Shaping a minibinder against a chagasin-like domain

The binder covers a stretch of beta strands on its target, along with neighboring loops, one of which displays a proline, a tryptophan and an isoleucine. The target is a proteinase inhibitor I42 chagasin domain-containing protein from unclassified Gammaproteobacteria, and the sequence may be just one domain of it. All structures and effects here are computed, with each effect drawn from a comparison of predicted interfaces and none from measurement.

Target: MMLKKLIQFSTLFFIFSSILFASQTKSAITTKNDLYTERSLNIVVTKAHPEFTLQLKSNPTTGYSWFLREYSRNLIKPLKHSYQKSVGNLIGAPGYELWTFQVNPAGFVVPQHTTIRMIYARPWQGIDNSTQLVFRVTML

Starting binder, 79 residues: MTEKEILKKAKEKIKKYVLEEDWEKVKFLGEFKYSESDNDKYRIYIFFLPGNPDNTQLFKVVYDAKTGEFFVLLKLENI

The binder's fourth strand runs along the target's strands. Binder L74 makes a backbone hydrogen bond with target L68, and binder K75 hydrogen-bonds to target S65 and W66 and forms a salt bridge with target E97. Binder helix 1 lies near target R69, Y71 and R73. Every change is made in the binder, and each mutant is compared with the parent sequence, meaning the best design so far.

K60F: predicted binding holds steady versus the parent sequence. In strand 3, the lysine rests against target F67, and the phenylalanine does the same. Either a long aliphatic stem or a ring can apparently cover this aromatic residue. The parent keeps K60.

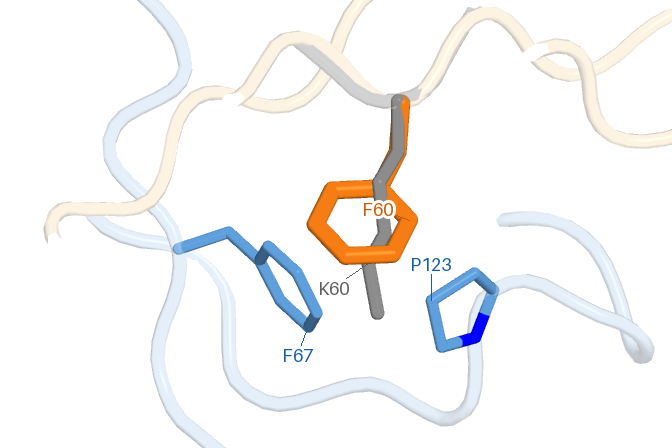
K60F beside target F67 and P123, with the old side chain in gray, the new one in orange and target residues in blue. Dashes in these pictures mark polar contacts in a single prediction; only those that persist from model to model count as bonds in the text.

With L76A, the predicted affinity for the target falls sharply. The strand 4 leucine lies across target P78, L79, K80 and H81, with a backbone hydrogen bond to H81. The alanine mutant has no reliable placement. A methyl group probably cannot fill enough of this surface, and L76 stays.

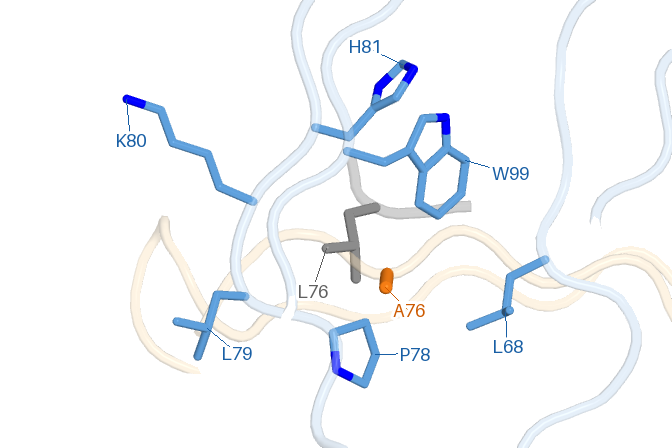
L76A laid onto the parent's pose, with target L68, P78, L79, K80, H81 and W99.

The L73I mutant's modelled grip is far looser than before. Leucine in strand 4 touches target F67 and P123, whereas isoleucine finds no lasting contact. The binder shifts, and its I44, V62 and F71 lose contacts with target W124, P123 and G126, respectively. The two side chains are isomers, so branching next to the backbone seems a poor fit here. L73 stays.

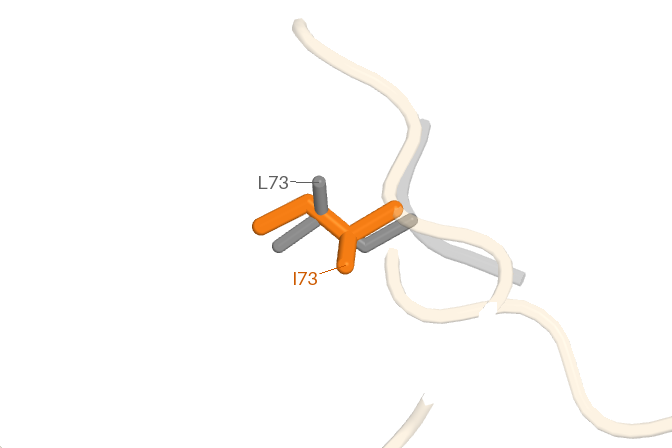
L73I with the old binder laid onto the new pose and no target residue close enough to draw.

L74Y: predicted binding deteriorates greatly. Tyrosine keeps this strand 4 position's backbone bond and packing with target L68, and also reaches target P78 and W99. However, binder L76 loses its packing against target H81. The ring may crowd its neighbor, so the extra contacts bring no benefit and the change is dropped.

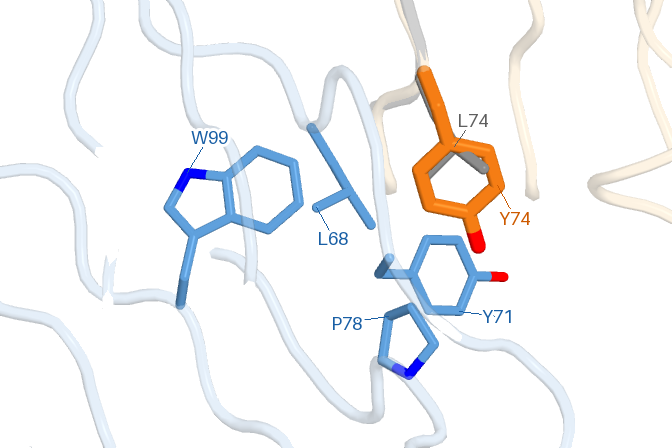
L74Y among target L68, Y71, P78 and W99.

With L74V, the predicted affinity rises. Valine meets target L68 just as leucine does, and the differences lie elsewhere. The backbone of binder V18 gains a hydrogen bond to target R73, and binder Q57 and K75 gain bonds to target Y71 and H81, while binder V62 loosens from target P123. A compact residue that favors strands may let the surroundings settle. This mutant becomes the parent sequence.

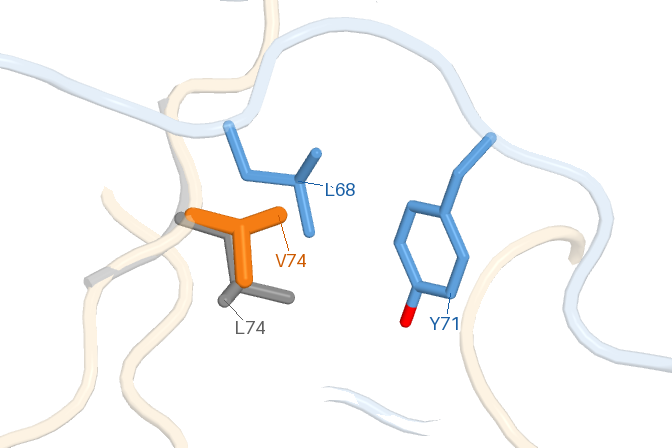
L74V next to target L68 and Y71.

The L19A mutant's computed grip is no tighter or looser than before. The loop leucine leans on target R73, which alanine only grazes, and binder V18 loses its bond to that arginine. These contacts appear to contribute little. The parent keeps L19.

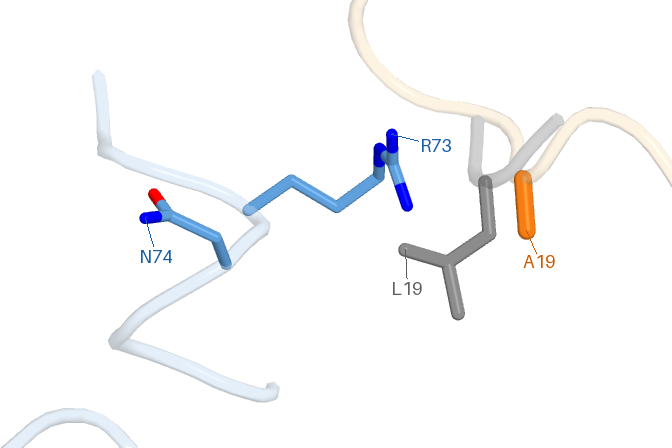
L19A near target R73 and N74.

D38I: predicted binding holds steady. Neither aspartate nor isoleucine makes sustained contact with the target from this loop, which probably explains why trading a charge for a hydrocarbon matters so little. The parent is unchanged.

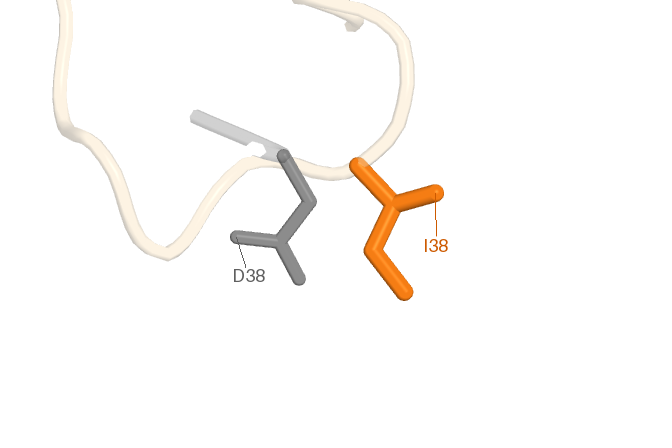
D38I, with no target residue near enough to draw.

With Q57N, the predicted affinity falls steeply. The strand 3 glutamine hydrogen-bonds to target Y71, while asparagine has no stable partner. Binder N55 also loses a bond to the backbone of target H81 and binder L76 leaves target L79, although binder T56 picks up target P78. The same amide, one methylene shorter, presumably cannot reach the tyrosine. Q57 stays.

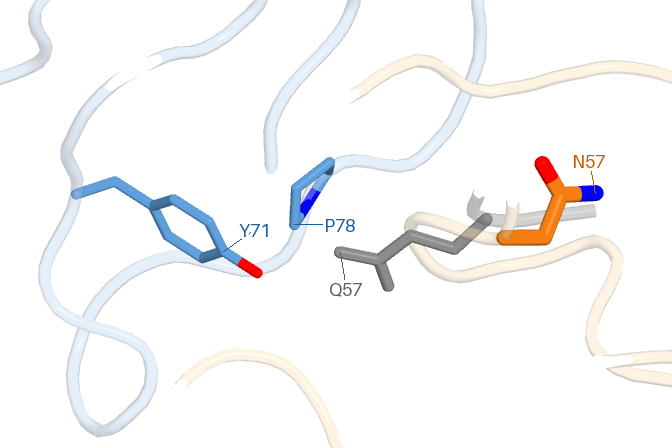
Q57N with target Y71 and P78.

The mutant combining K15R, Y34F, Y42L and F71I has a far looser predicted grip. In the parent, helix residue K15 only brushes target R73, but the other three engage one target loop. Binder Y34, itself in a loop, packs against W124 and hydrogen-bonds to the backbone of P123 and W124. Binder Y42 in strand 2 covers W124, Q125 and G126, and binder F71 in strand 4 covers G126 and I127. The mutant cannot be docked with confidence. Removing a hydroxyl and two rings may undo the hold on this loop, though no single change can be blamed. None is kept.

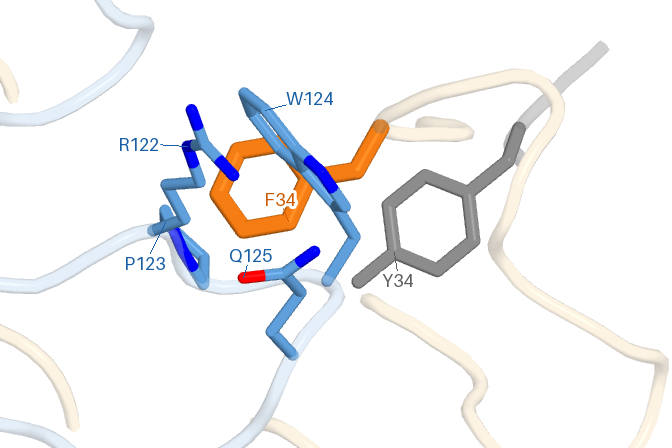
Y34F laid onto the parent's pose, with target R122, P123, W124 and Q125.

Y34K, L73F, V74L and L76H together: predicted binding deteriorates. Binder K34 still touches target W124 but lacks the tyrosine's hydrogen bonds. Binder F73 adds target R69, I119 and G126 to its contacts, binder L74 adds R69, and binder K41 and Y42 engage target D128. Yet binder H76 retains only target P78 and the backbone bond to H81, and binder V18, L19 and N55 lose contacts. The thinner packing at 76 may outweigh the gains, but the changes cannot be separated. The parent stands.

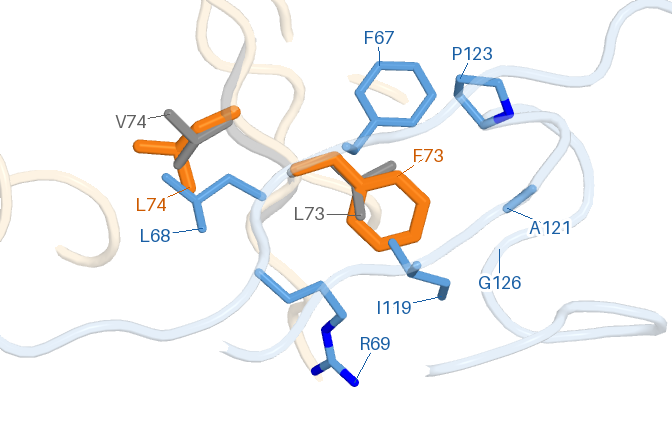
L73F and V74L with target F67, L68, R69, I119, A121, P123 and G126.

With L19M, the predicted affinity stays where it was. Methionine lies against target R73 as leucine does, while binder K75 loses its hydrogen bond to target H81. Taken with the alanine result, this suggests that the loop position is indifferent to nonpolar size. L19 remains.

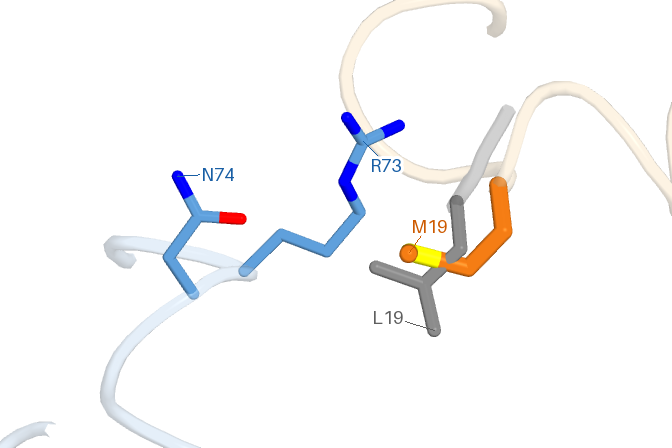
L19M near target R73 and N74.

The mutant carrying Y34E, F71Y, V74E and L76I has a looser modelled grip, and the binder sits in a different pose. Its residues 71 and 74 lose steady contact, including the backbone bond to target L68. Binder E34 now skims target H81 and binder I76 skims target W124, each near the other's former partner. So broad a rearrangement says little about any one side chain, and the set is dropped.

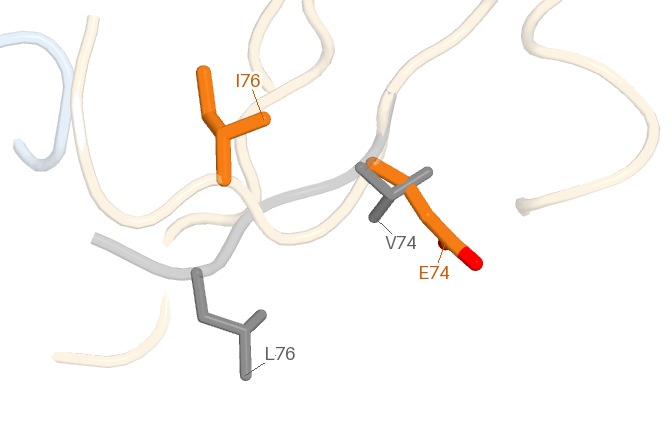
L76I and V74E with the old binder laid onto the new pose and no target residue within drawing range.

F71Q: predicted binding deteriorates markedly. Phenylalanine covers target G126 and I127, but glutamine touches only I127. The binder shifts and its L76 comes away from target L79. A flat nonpolar ring likely suits the exposed glycine backbone and the isoleucine better than a flexible amide does. F71 stays.

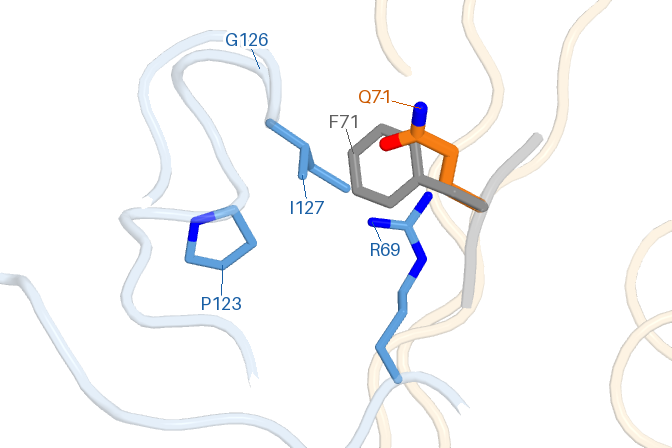
F71Q with target R69, P123, G126 and I127.

With L19D, Y42W, F71T and L76H, the predicted affinity falls a long way. No dependable pose emerges, so the new contacts are unknown. The set puts a charge in the loop by target R73, enlarges the ring by target W124, removes the ring over target G126 and makes residue 76 more polar. The single mutants make 71 and 76 plausible suspects, without settling the matter. Nothing is carried forward.

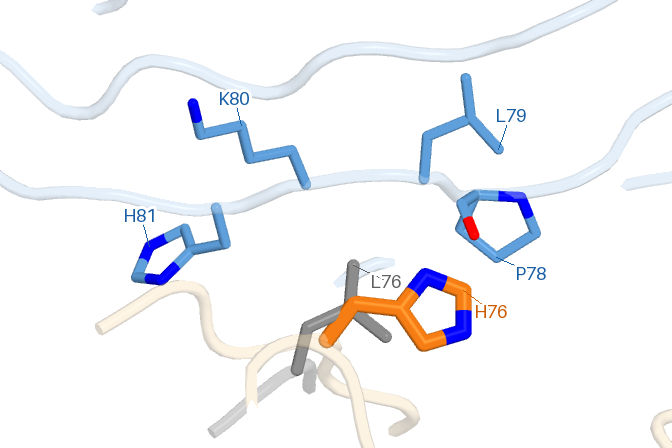
L76H laid onto the parent's pose, with target P78, L79, K80 and H81.

The mutant with Y34E, K60F, V62I and L76I has a computed grip about as tight as before, in a shifted pose. Binder E34 leaves the target, while binder F32 meets target W124. In strand 3, binder F60 spans target F67 and P123, and I62 rests on the proline that valine scarcely reaches. Binder I76 touches target P78, K80 and W99 and keeps its backbone bond to H81. Binder N55, Q57 and K75 each lose a hydrogen bond, which the new packing may offset. Y34 and L76 thus seem replaceable in this company, but the parent stands.

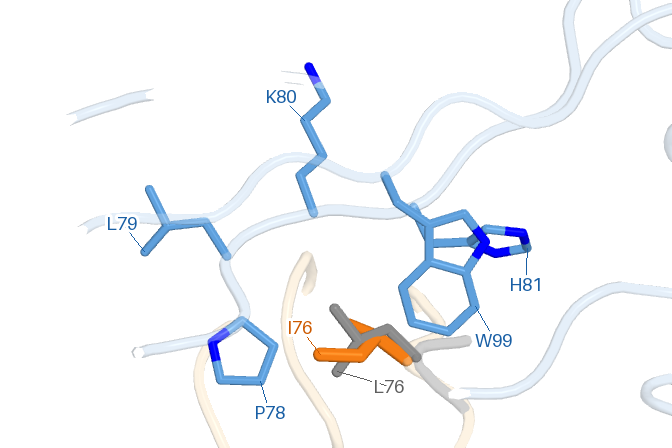
L76I with the old binder laid onto the new pose, beside target P78, L79, K80, H81 and W99.

D38I, I44V, K60F and V74E together: predicted binding improves. Binder I38 remains off the interface, and V44 in strand 2 keeps the isoleucine's contacts with target P123 and W124. Binder F60 extends from target F67 to P123. Binder E74 preserves the backbone bond and packing with target L68, and adds packing and a hydrogen bond with target Y71. Elsewhere, binder F32 meets target W124 and binder Y42 bonds to target D128, while binder K16, Y17 and V18 lose hydrogen bonds to target R69 and R73.

Glutamate's reach to the tyrosine is an attractive explanation, but V74E also appears in a mutant that fares worse, and D38I and K60F are neutral alone. The credit belongs to the combination, which becomes the parent sequence.

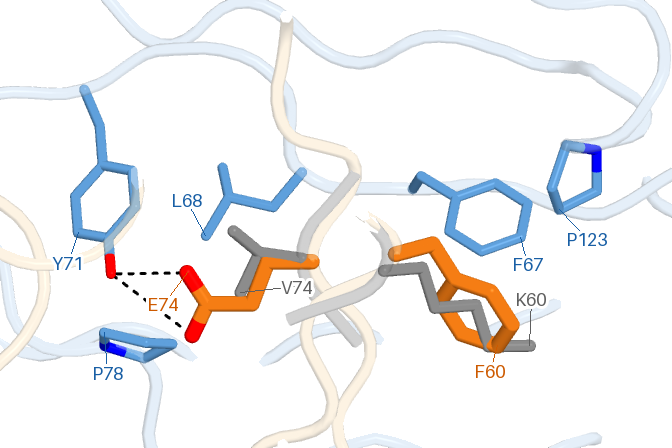
V74E and K60F with target F67, L68, Y71, P78 and P123.

This is the best design overall. It differs from the start by D38I, I44V, K60F and L74E, and is predicted to bind better, with a confidently modelled interface.

Final binder: MTEKEILKKAKEKIKKYVLEEDWEKVKFLGEFKYSESINDKYRVYIFFLPGNPDNTQLFFVVYDAKTGEFFVLEKLENI

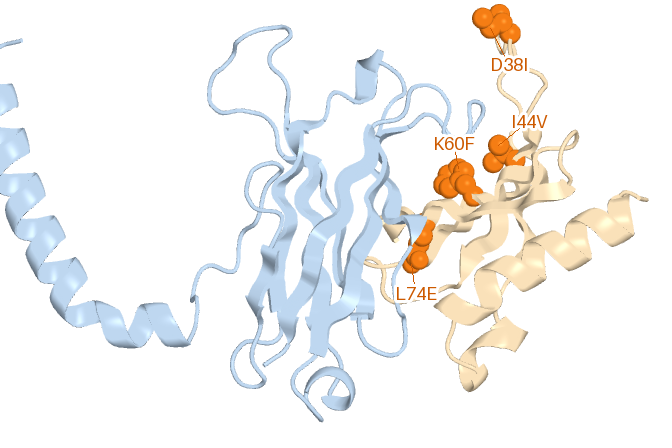
The final complex, with the target in pale blue, the binder in pale orange and side chains that differ from the start as orange spheres.

The predictions favor a binder whose fourth strand carries the interface. They favor phenylalanine at 71 by target I127, leucine at 73 on target F67 and P123, and a sizeable aliphatic residue at 76 over target P78 to H81. Position 74 should keep its backbone bond to target L68, with valine or, in the right combination, glutamate. Binder K75 pairs with target E97, though it is never varied.

Around that strand, the predictions favor glutamine over asparagine at 57 and nonpolar cover for target P123 and W124, supplied in the final design by binder F32, Y34, V44 and F60. Binder positions 19 and 38 tolerate the nonpolar replacements tried. The single changes to avoid are glutamine at 71, isoleucine at 73, tyrosine at 74, alanine at 76 and asparagine at 57, each of which is predicted to weaken binding greatly.